# Shaping a nanobody against a Bacillota dUTPase

A lysine projects from a helix of this Bacillota dUTPase, offering a positive tip for polar partners and a long hydrocarbon stem for greasy ones. Our binder is a 119-residue nanobody that meets this helix and a neighbouring loop. Every structure here is computed, and each change in binding reflects a model's assessment of the interface, not a measurement.

Target sequence: MRFTITQLRELQGELDARIFKQHDTDRKRTRIDRCLALSVEIGELANETRCFKYWSVRPASTREVLLEELEDSIHFLLSLGIDLEDQSDFIEGEDDGKHLSETFLDFYSATSTLTFDFTLENYLACFKFVAVLAEKLGFSESDLVEFYLKKNMKNHQRQDTHY

Starting nanobody: QVQLAETGGGLVQPGGARTLSCAASESISSINVMGWYRQAPGKPRELVAEILKLGATFYGDSLKGRFTISRDNAANTVNLQMNNLAPEDTALYYCNAFDIRNGVSNNYWGQGTQVTVSS

Structure prediction before any mutation:
Amino acid sequence: MRFTITQLRELQGELDARIFKQHDTDRKRTRIDRCLALSVEIGELANETRCFKYWSVRPASTREVLLEELEDSIHFLLSLGIDLEDQSDFIEGEDDGKHLSETFLDFYSATSTLTFDFTLENYLACFKFVAVLAEKLGFSESDLVEFYLKKNMKNHQRQDTHY
Amino acid sequence: QVQLAETGGGLVQPGGARTLSCAASESISSINVMGWYRQAPGKPRELVAEILKLGATFYGDSLKGRFTISRDNAANTVNLQMNNLAPEDTALYYCNAFDIRNGVSNNYWGQGTQVTVSS
């Protein structure tokens, strides 16, 4: 799939600035926390797919829940891309033909590499896994954009409460 | 580095209107967030309104519908239109600019302009 990110990165920058102002912080001071948050969100998506739970017969969570968790990863990736001055118009990825657990472990590996070697190259290799997972989970670009915009609006509303 | 100068304060009758203006020493089109805060005697400083670089606006809860923030890029000012003023709006009003340069935040404040609503 192809995931167009130019407009979303701009919207993320606006949200980030508002959050940083409200909490008296910045990109440099929050980078490691944003990397950790990305790692947490990858795990939350994996948990909702239930792909690694060989001991259970329960199905994956609903499409909407999976999209919401994938969007949480997109949020932090867009935010980190601003630190790297990413100018990419889109991210591309294909179904990797792997078991979903292997895809998640590859995503964790790319996230760890990005965390400890913060370069544009490692960032793009990491963000690719959003497109890979979207393809494997049956999500369209319009699904990803719709859910990002919903979450972005909610995040702005949370800042309106002055907390 | 960014200097902010507020104008438009003064004495106003209840129900009146007033426009505050904030002039900036640098282009406001490049500043991430600009806004107005106010502080009444003995109270903490509170958000009145803010406007983002791309034009989105946000307001303090009690101020919705009475106050409007706007940018004038030609004049290089951020303006606060205040309507239906009441004695509880009496405060020192501050212009604020928040900017992120090279990943580091900078927060700038004006000296403030007093708005007094007579009771």

Numbering runs sequentially along each chain, not by an antibody scheme. That lysine is the target's Lys21, initially met by the binder's Val33, Tyr37, Glu50, Asn96 and Phe98. Every swap alters the binder, and each mutant is compared with the current lead, at first the starting nanobody.

## Mutant 1

Does Asn32Phe make a better or a worse binder?

Result: A worse one, by prediction. In CDR1, Asn32 rests against the target's Ala17, and the larger phenylalanine also reaches Gly13. The binder's Phe98 gains contact with target Ala17, while its Tyr37 stops leaning on target Lys21. These shifts do not clearly explain the decline.

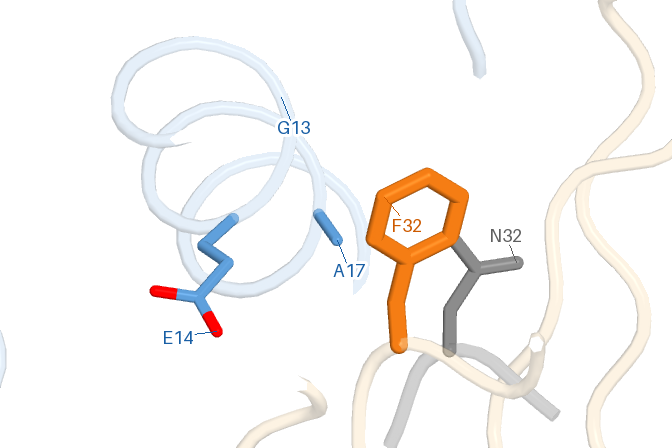
Asn32Phe near Gly13, Glu14 and Ala17, with the old side chain gray, the new one orange and target residues blue. Only one of the repeated predictions is pictured each time, with dashes for its possible hydrogen bonds; the text counts only contacts that most of the models share.

## Mutant 2

Could Leu52Ile + Gly55Asp + Phe58Tyr + Ser105Asn boost affinity?

Result: No, predicted binding falls sharply, and no reliable placement emerges. In the lead, CDR2's Leu52 touches the target's Glu14, Gly55 grazes it, and Phe58 lies against target Arg18 and His156. CDR3's Ser105 hydrogen-bonds to the target loop. Asp55 might repel Glu14, but no swap can be singled out.

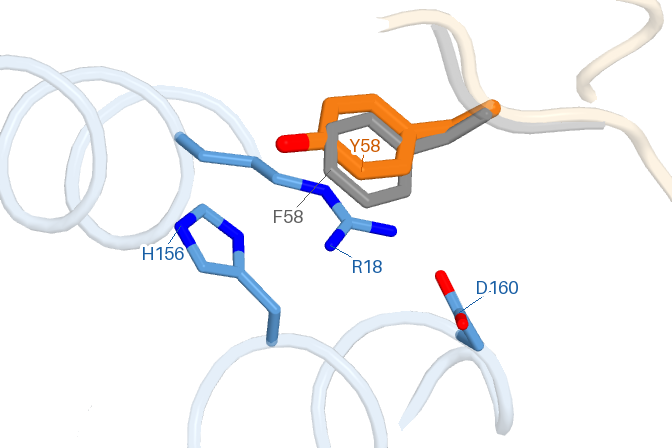
Phe58Tyr, overlaid on the lead's pose, near target Arg18, His156 and Asp160.

## Mutant 3

Would Leu54Ala + Phe58Tyr + Gly103Gln + Ser105Asp bind any differently?

Result: Yes, far more weakly in the model, which cannot dock it convincingly. Leu54 normally holds the target's Glu14 through backbone and side chain, while Gly103 bonds backbone to backbone with target Arg27 and Lys28. Phe58Tyr recurs, but again in company, so blame stays uncertain.

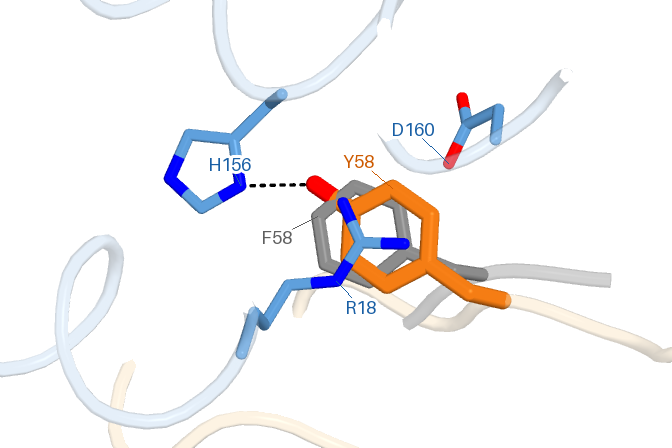
Phe58Tyr beside the target's Arg18, His156 and Asp160.

## Mutant 4

Is the binder better or worse with Val33Ala?

Result: Much worse, the model predicts, with no dependable pose. CDR1's Val33 nestles against the target's Ala17 and Lys21. Removing two methyl groups probably leaves a gap against the helix.

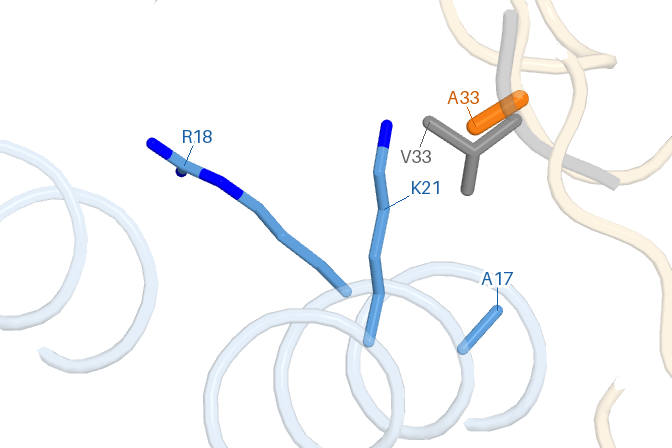
Val33Ala beside the target's Ala17, Arg18 and Lys21.

## Mutant 5

Could Gly103Thr strengthen binding?

Result: No, expected binding drops steeply and the placement becomes uncertain. Gly103 grips the target's Arg27 and Lys28 through backbone alone. Threonine branches right beside the backbone, which may disturb the shape those hydrogen bonds need.

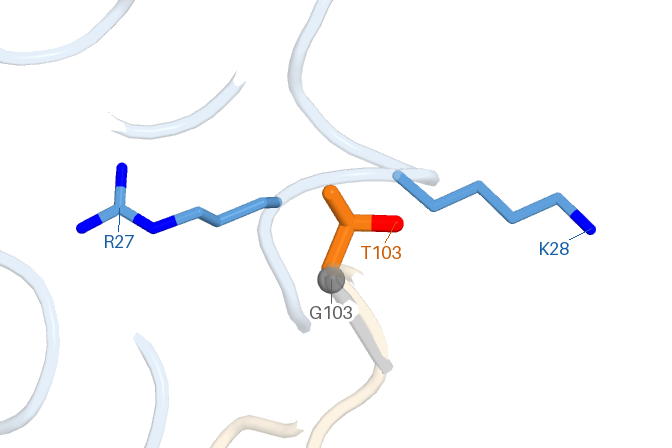
Gly103Thr beside the target's Arg27 and Lys28.

## Mutant 6

Would Phe58Leu change how tightly the nanobody binds?

Result: Yes, it is predicted to bind far more weakly, without a settled position. Phe58 offers a flat aromatic face to the target's Arg18 and His156. Leucine is also greasy, but presumably cannot replace a ring against these planar groups.

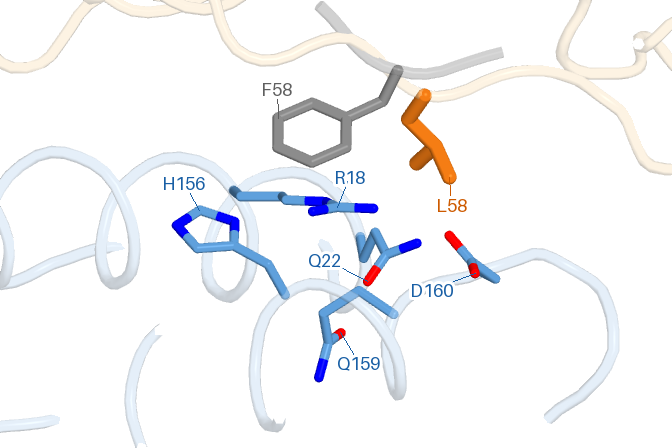
Phe58Leu near the target's Arg18, His156 and Asp160.

## Mutant 7

Does Leu54Arg help or harm the binder?

Result: It does great harm in the prediction, leaving no trustworthy complex. Arginine looks tempting near the target's acidic Glu10 and Glu14. Yet Leu54 lies against Glu14 while bonding to it through the backbone, and that snug fit may matter more than charge.

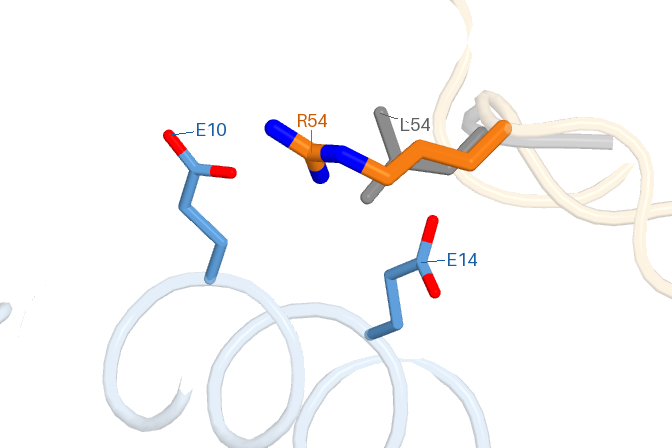
Leu54Arg beside the target's Glu10 and Glu14.

## Mutant 8

Could Leu52His + Lys53Arg + Phe98Asp + Ser105Met raise affinity?

Result: No, computed binding collapses and the pose is unresolved. The lead's Leu52 touches target Glu14, Lys53 only brushes it, and Ser105 bonds to target Thr25 and Asp26. CDR3's Phe98 covers target Phe20 and Lys21, so losing that ring is a plausible, unproven cause.

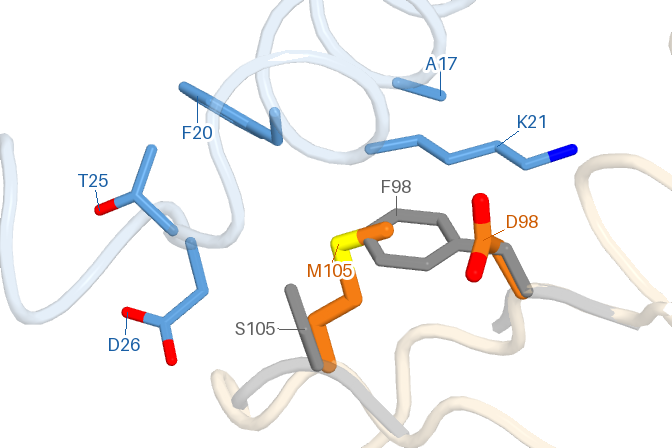
Ser105Met and Phe98Asp, overlaid on the lead's pose, near target Phe20, Lys21, Thr25 and Asp26.

## Mutant 9

Would Gly103Leu bind any differently from the current lead?

Result: Yes, more strongly by prediction, and it becomes the lead. Leucine keeps the backbone bonds to the target's Arg27 and Lys28 and adds side-chain contact with both and with Asp83. Unlike threonine, it branches farther out, which may let it fill space without straining the loop. The binder's Phe98 and Tyr37 shift contacts as in mutant 1, so those shifts hardly explain either outcome.

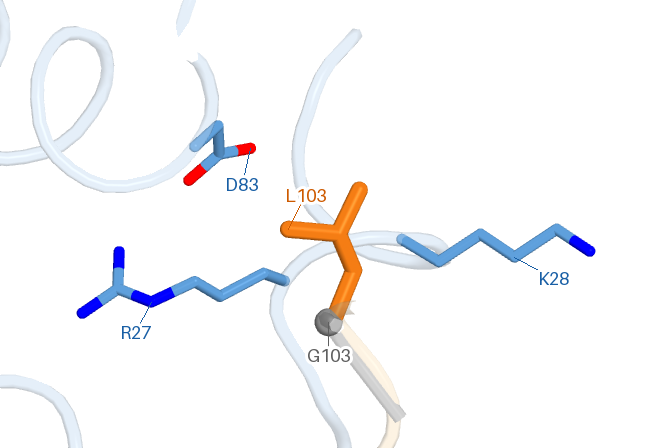
Gly103Leu beside the target's Arg27, Lys28 and Asp83.

## Mutant 10

Does Gly35Ser + Lys53Arg + Asn96Asp + Ser105Gly give a better or a worse binder?

Result: A better one in the model, and all four swaps carry forward. Asp96 turns a hydrogen bond with the target's Lys21 into a salt bridge, and Ser35 just reaches that lysine, where glycine made no steady contact. Arg53 forms a salt bridge and a backbone hydrogen bond with target Glu14, which Lys53 merely skimmed. Gly105 gives up serine's bond to target Thr25 but bonds to Asp26 through its backbone. Charge pairing plausibly helps, though the credit cannot be divided.

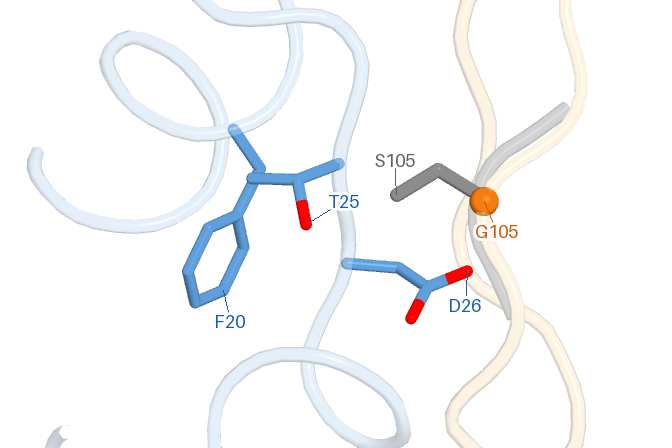
Ser105Gly beside the target's Phe20, Thr25 and Asp26.

## Mutant 11

Could Phe58Val tighten binding?

Result: No, predicted binding plunges, with no credible docking. Valine is even shorter than the leucine tried earlier, reinforcing the inference that the target's Arg18 and His156 suit a broad ring.

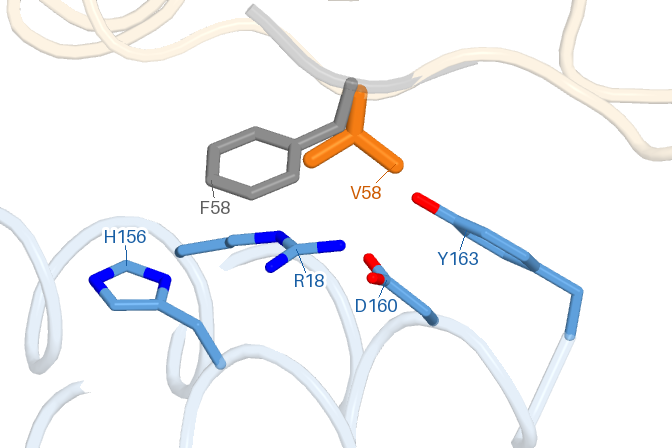
Phe58Val, overlaid on the lead's pose, near target Arg18, His156 and Asp160.

## Mutant 12

Would Phe98Arg alter the binder's hold?

Result: Yes, the modelled hold is far weaker and its geometry uncertain. Phe98 now spans the target's Ala17, Phe20 and Lys21. Arginine would bring a positive charge onto this largely greasy patch, next to a lysine that likely repels it.

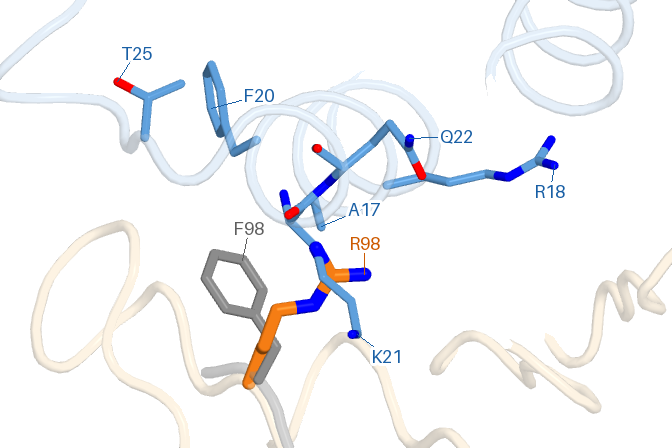
Phe98Arg, overlaid on the lead's pose, near target Ala17, Phe20 and Lys21.

## Mutant 13

Is Phe98His a step up or down?

Result: A long step down in predicted binding, again without a reliable pose. Histidine keeps a ring, but a smaller, more polar one. The target's Ala17, Phe20 and Lys21 stem apparently prefer a sizeable hydrophobic cover.

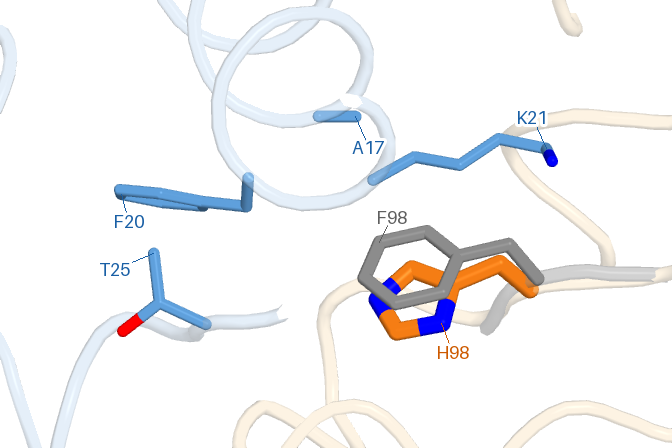
Phe98His, overlaid on the lead's pose, near target Ala17, Phe20, Lys21 and Thr25.

## Mutant 14

Could Leu52Phe improve affinity?

Result: No, expected affinity falls heavily, and the model finds no firm placement. Leu52 now fits against the target's Glu14 and Arg18. A rigid, bulkier ring may crowd that space.

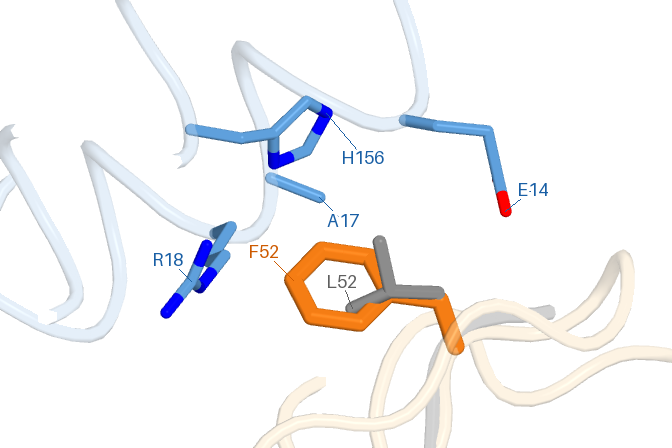
Leu52Phe, overlaid on the lead's pose, near target Glu14, Ala17 and Arg18.

## Mutant 15

Would Asp99Arg make any difference to binding?

Result: Yes, it binds more strongly in the prediction and becomes the lead. Neither residue at this CDR3 position steadily touches the target, so contacts do not explain the gain. Reversing the charge might affect loop shape or longer-range attraction.

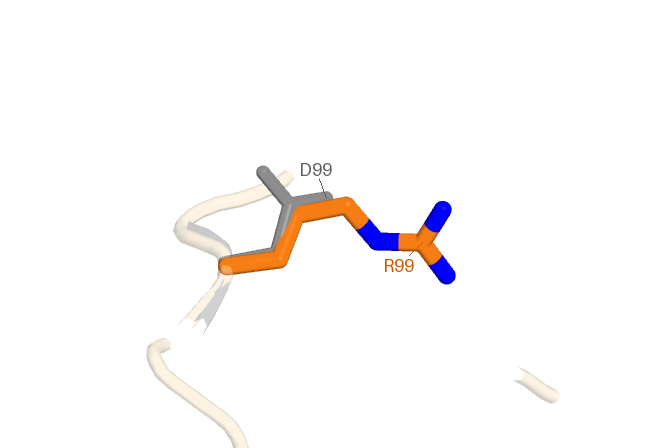
Asp99Arg, with no target residue close enough to draw.

## Mutant 16

Does Asn32Glu + Val33Phe + Leu54Tyr + Phe98Ile yield a better or a worse binder?

Result: A far worse one, as modelled, with no convincing pose. All four original residues touch the target helix: Asn32, Val33 and Phe98 around its Ala17, and Leu54 at its Glu14. Crowding or loss of the Phe98 ring could each contribute.

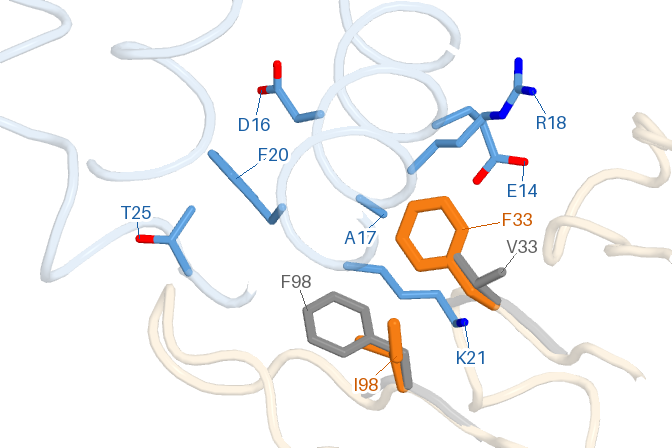
Phe98Ile and Val33Phe, overlaid on the lead's pose, near target Ala17, Phe20 and Lys21.

## Mutant 17

Could Asn106Arg boost binding?

Result: No, predicted binding stays about level, and the lead keeps Asn106. Neither side chain makes lasting contact with the target. Adding an arginine to CDR3 is evidently no general recipe.

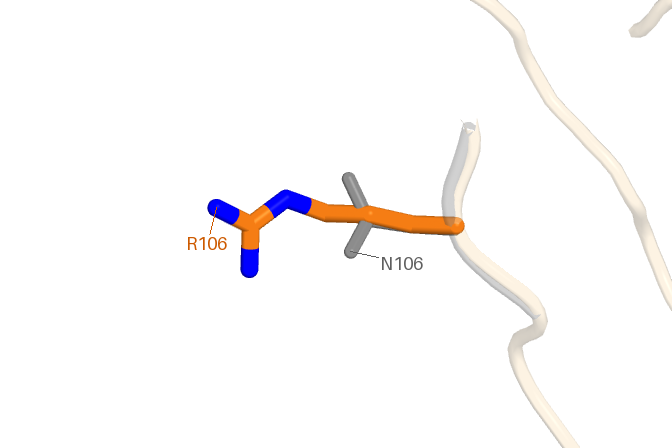
Asn106Arg, with no target residue within drawing range.

## Mutant 18

Would Leu52Phe + Phe58Arg + Asp96Ile + Leu103Thr bind differently from the current lead?

Result: Yes, far more weakly by prediction, with its position left in doubt. It sacrifices the salt bridge to the target's Lys21, the ring against its Arg18 and His156, and the leucine against its Arg27, Lys28 and Asp83. Phe52 and Thr103 each fared badly alone, so several causes are plausible.

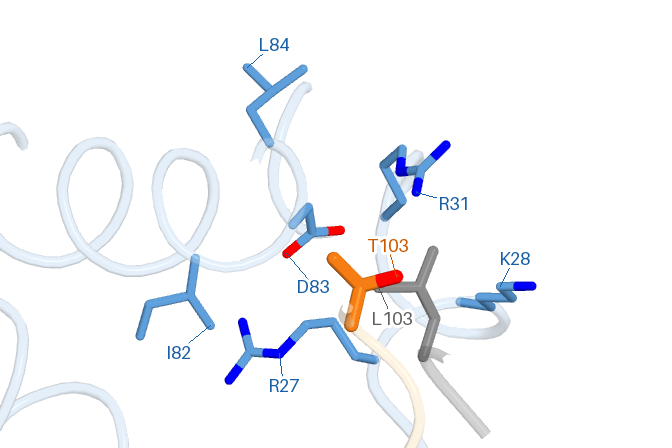
Leu103Thr near the target's Arg27, Lys28 and Asp83.

## What this target wants

The best design is mutant 15, carrying Gly35Ser + Lys53Arg + Asn96Asp + Asp99Arg + Gly103Leu + Ser105Gly. Its predicted binding is far better than the start's, and its interface is modelled with confidence.

Final nanobody: QVQLAETGGGLVQPGGARTLSCAASESISSINVMSWYRQAPGKPRELVAEILRLGATFYGDSLKGRFTISRDNAANTVNLQMNNLAPEDTALYYCDAFRIRNLVGNNYWGQGTQVTVSS

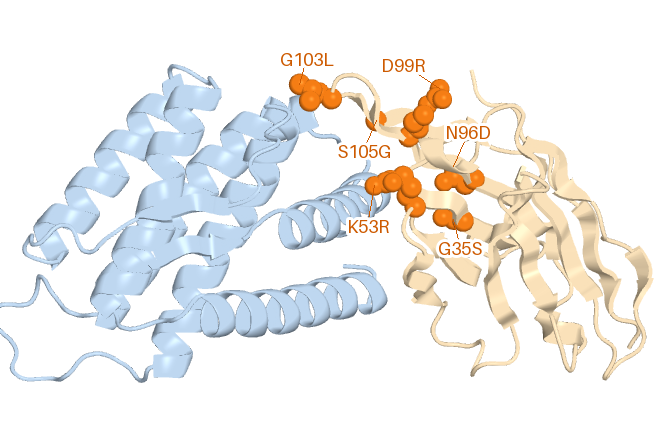
The final complex, with the target pale blue, the binder pale orange and side chains that differ from the start as orange spheres.

The predictions favor surrounding the target's Lys21 with both kinds of chemistry. The binder's Asp96 pairs with its charge, Ser35 and Tyr37 hydrogen-bond to it, and Val33 and Phe98 lie against it. Phe98 and Ile100 also cover the target's Ala17 and Phe20.

In CDR2, they favor opposite charges, with binder Arg53 at target Glu14 and binder Glu50 at target Arg18, alongside leucines at 52 and 54 and phenylalanine at 58. At the target's Asp26 to Lys28, they favor backbone bonds from binder Gly105 and Leu103, with the leucine adding side-chain contact. Binder Arg99 helps for reasons unseen.

The modelled outcomes argue against shrinking binder positions 33 or 58, enlarging 32 or 52 to phenylalanine, putting arginine at 54, making 98 polar or charged, and placing threonine at 103.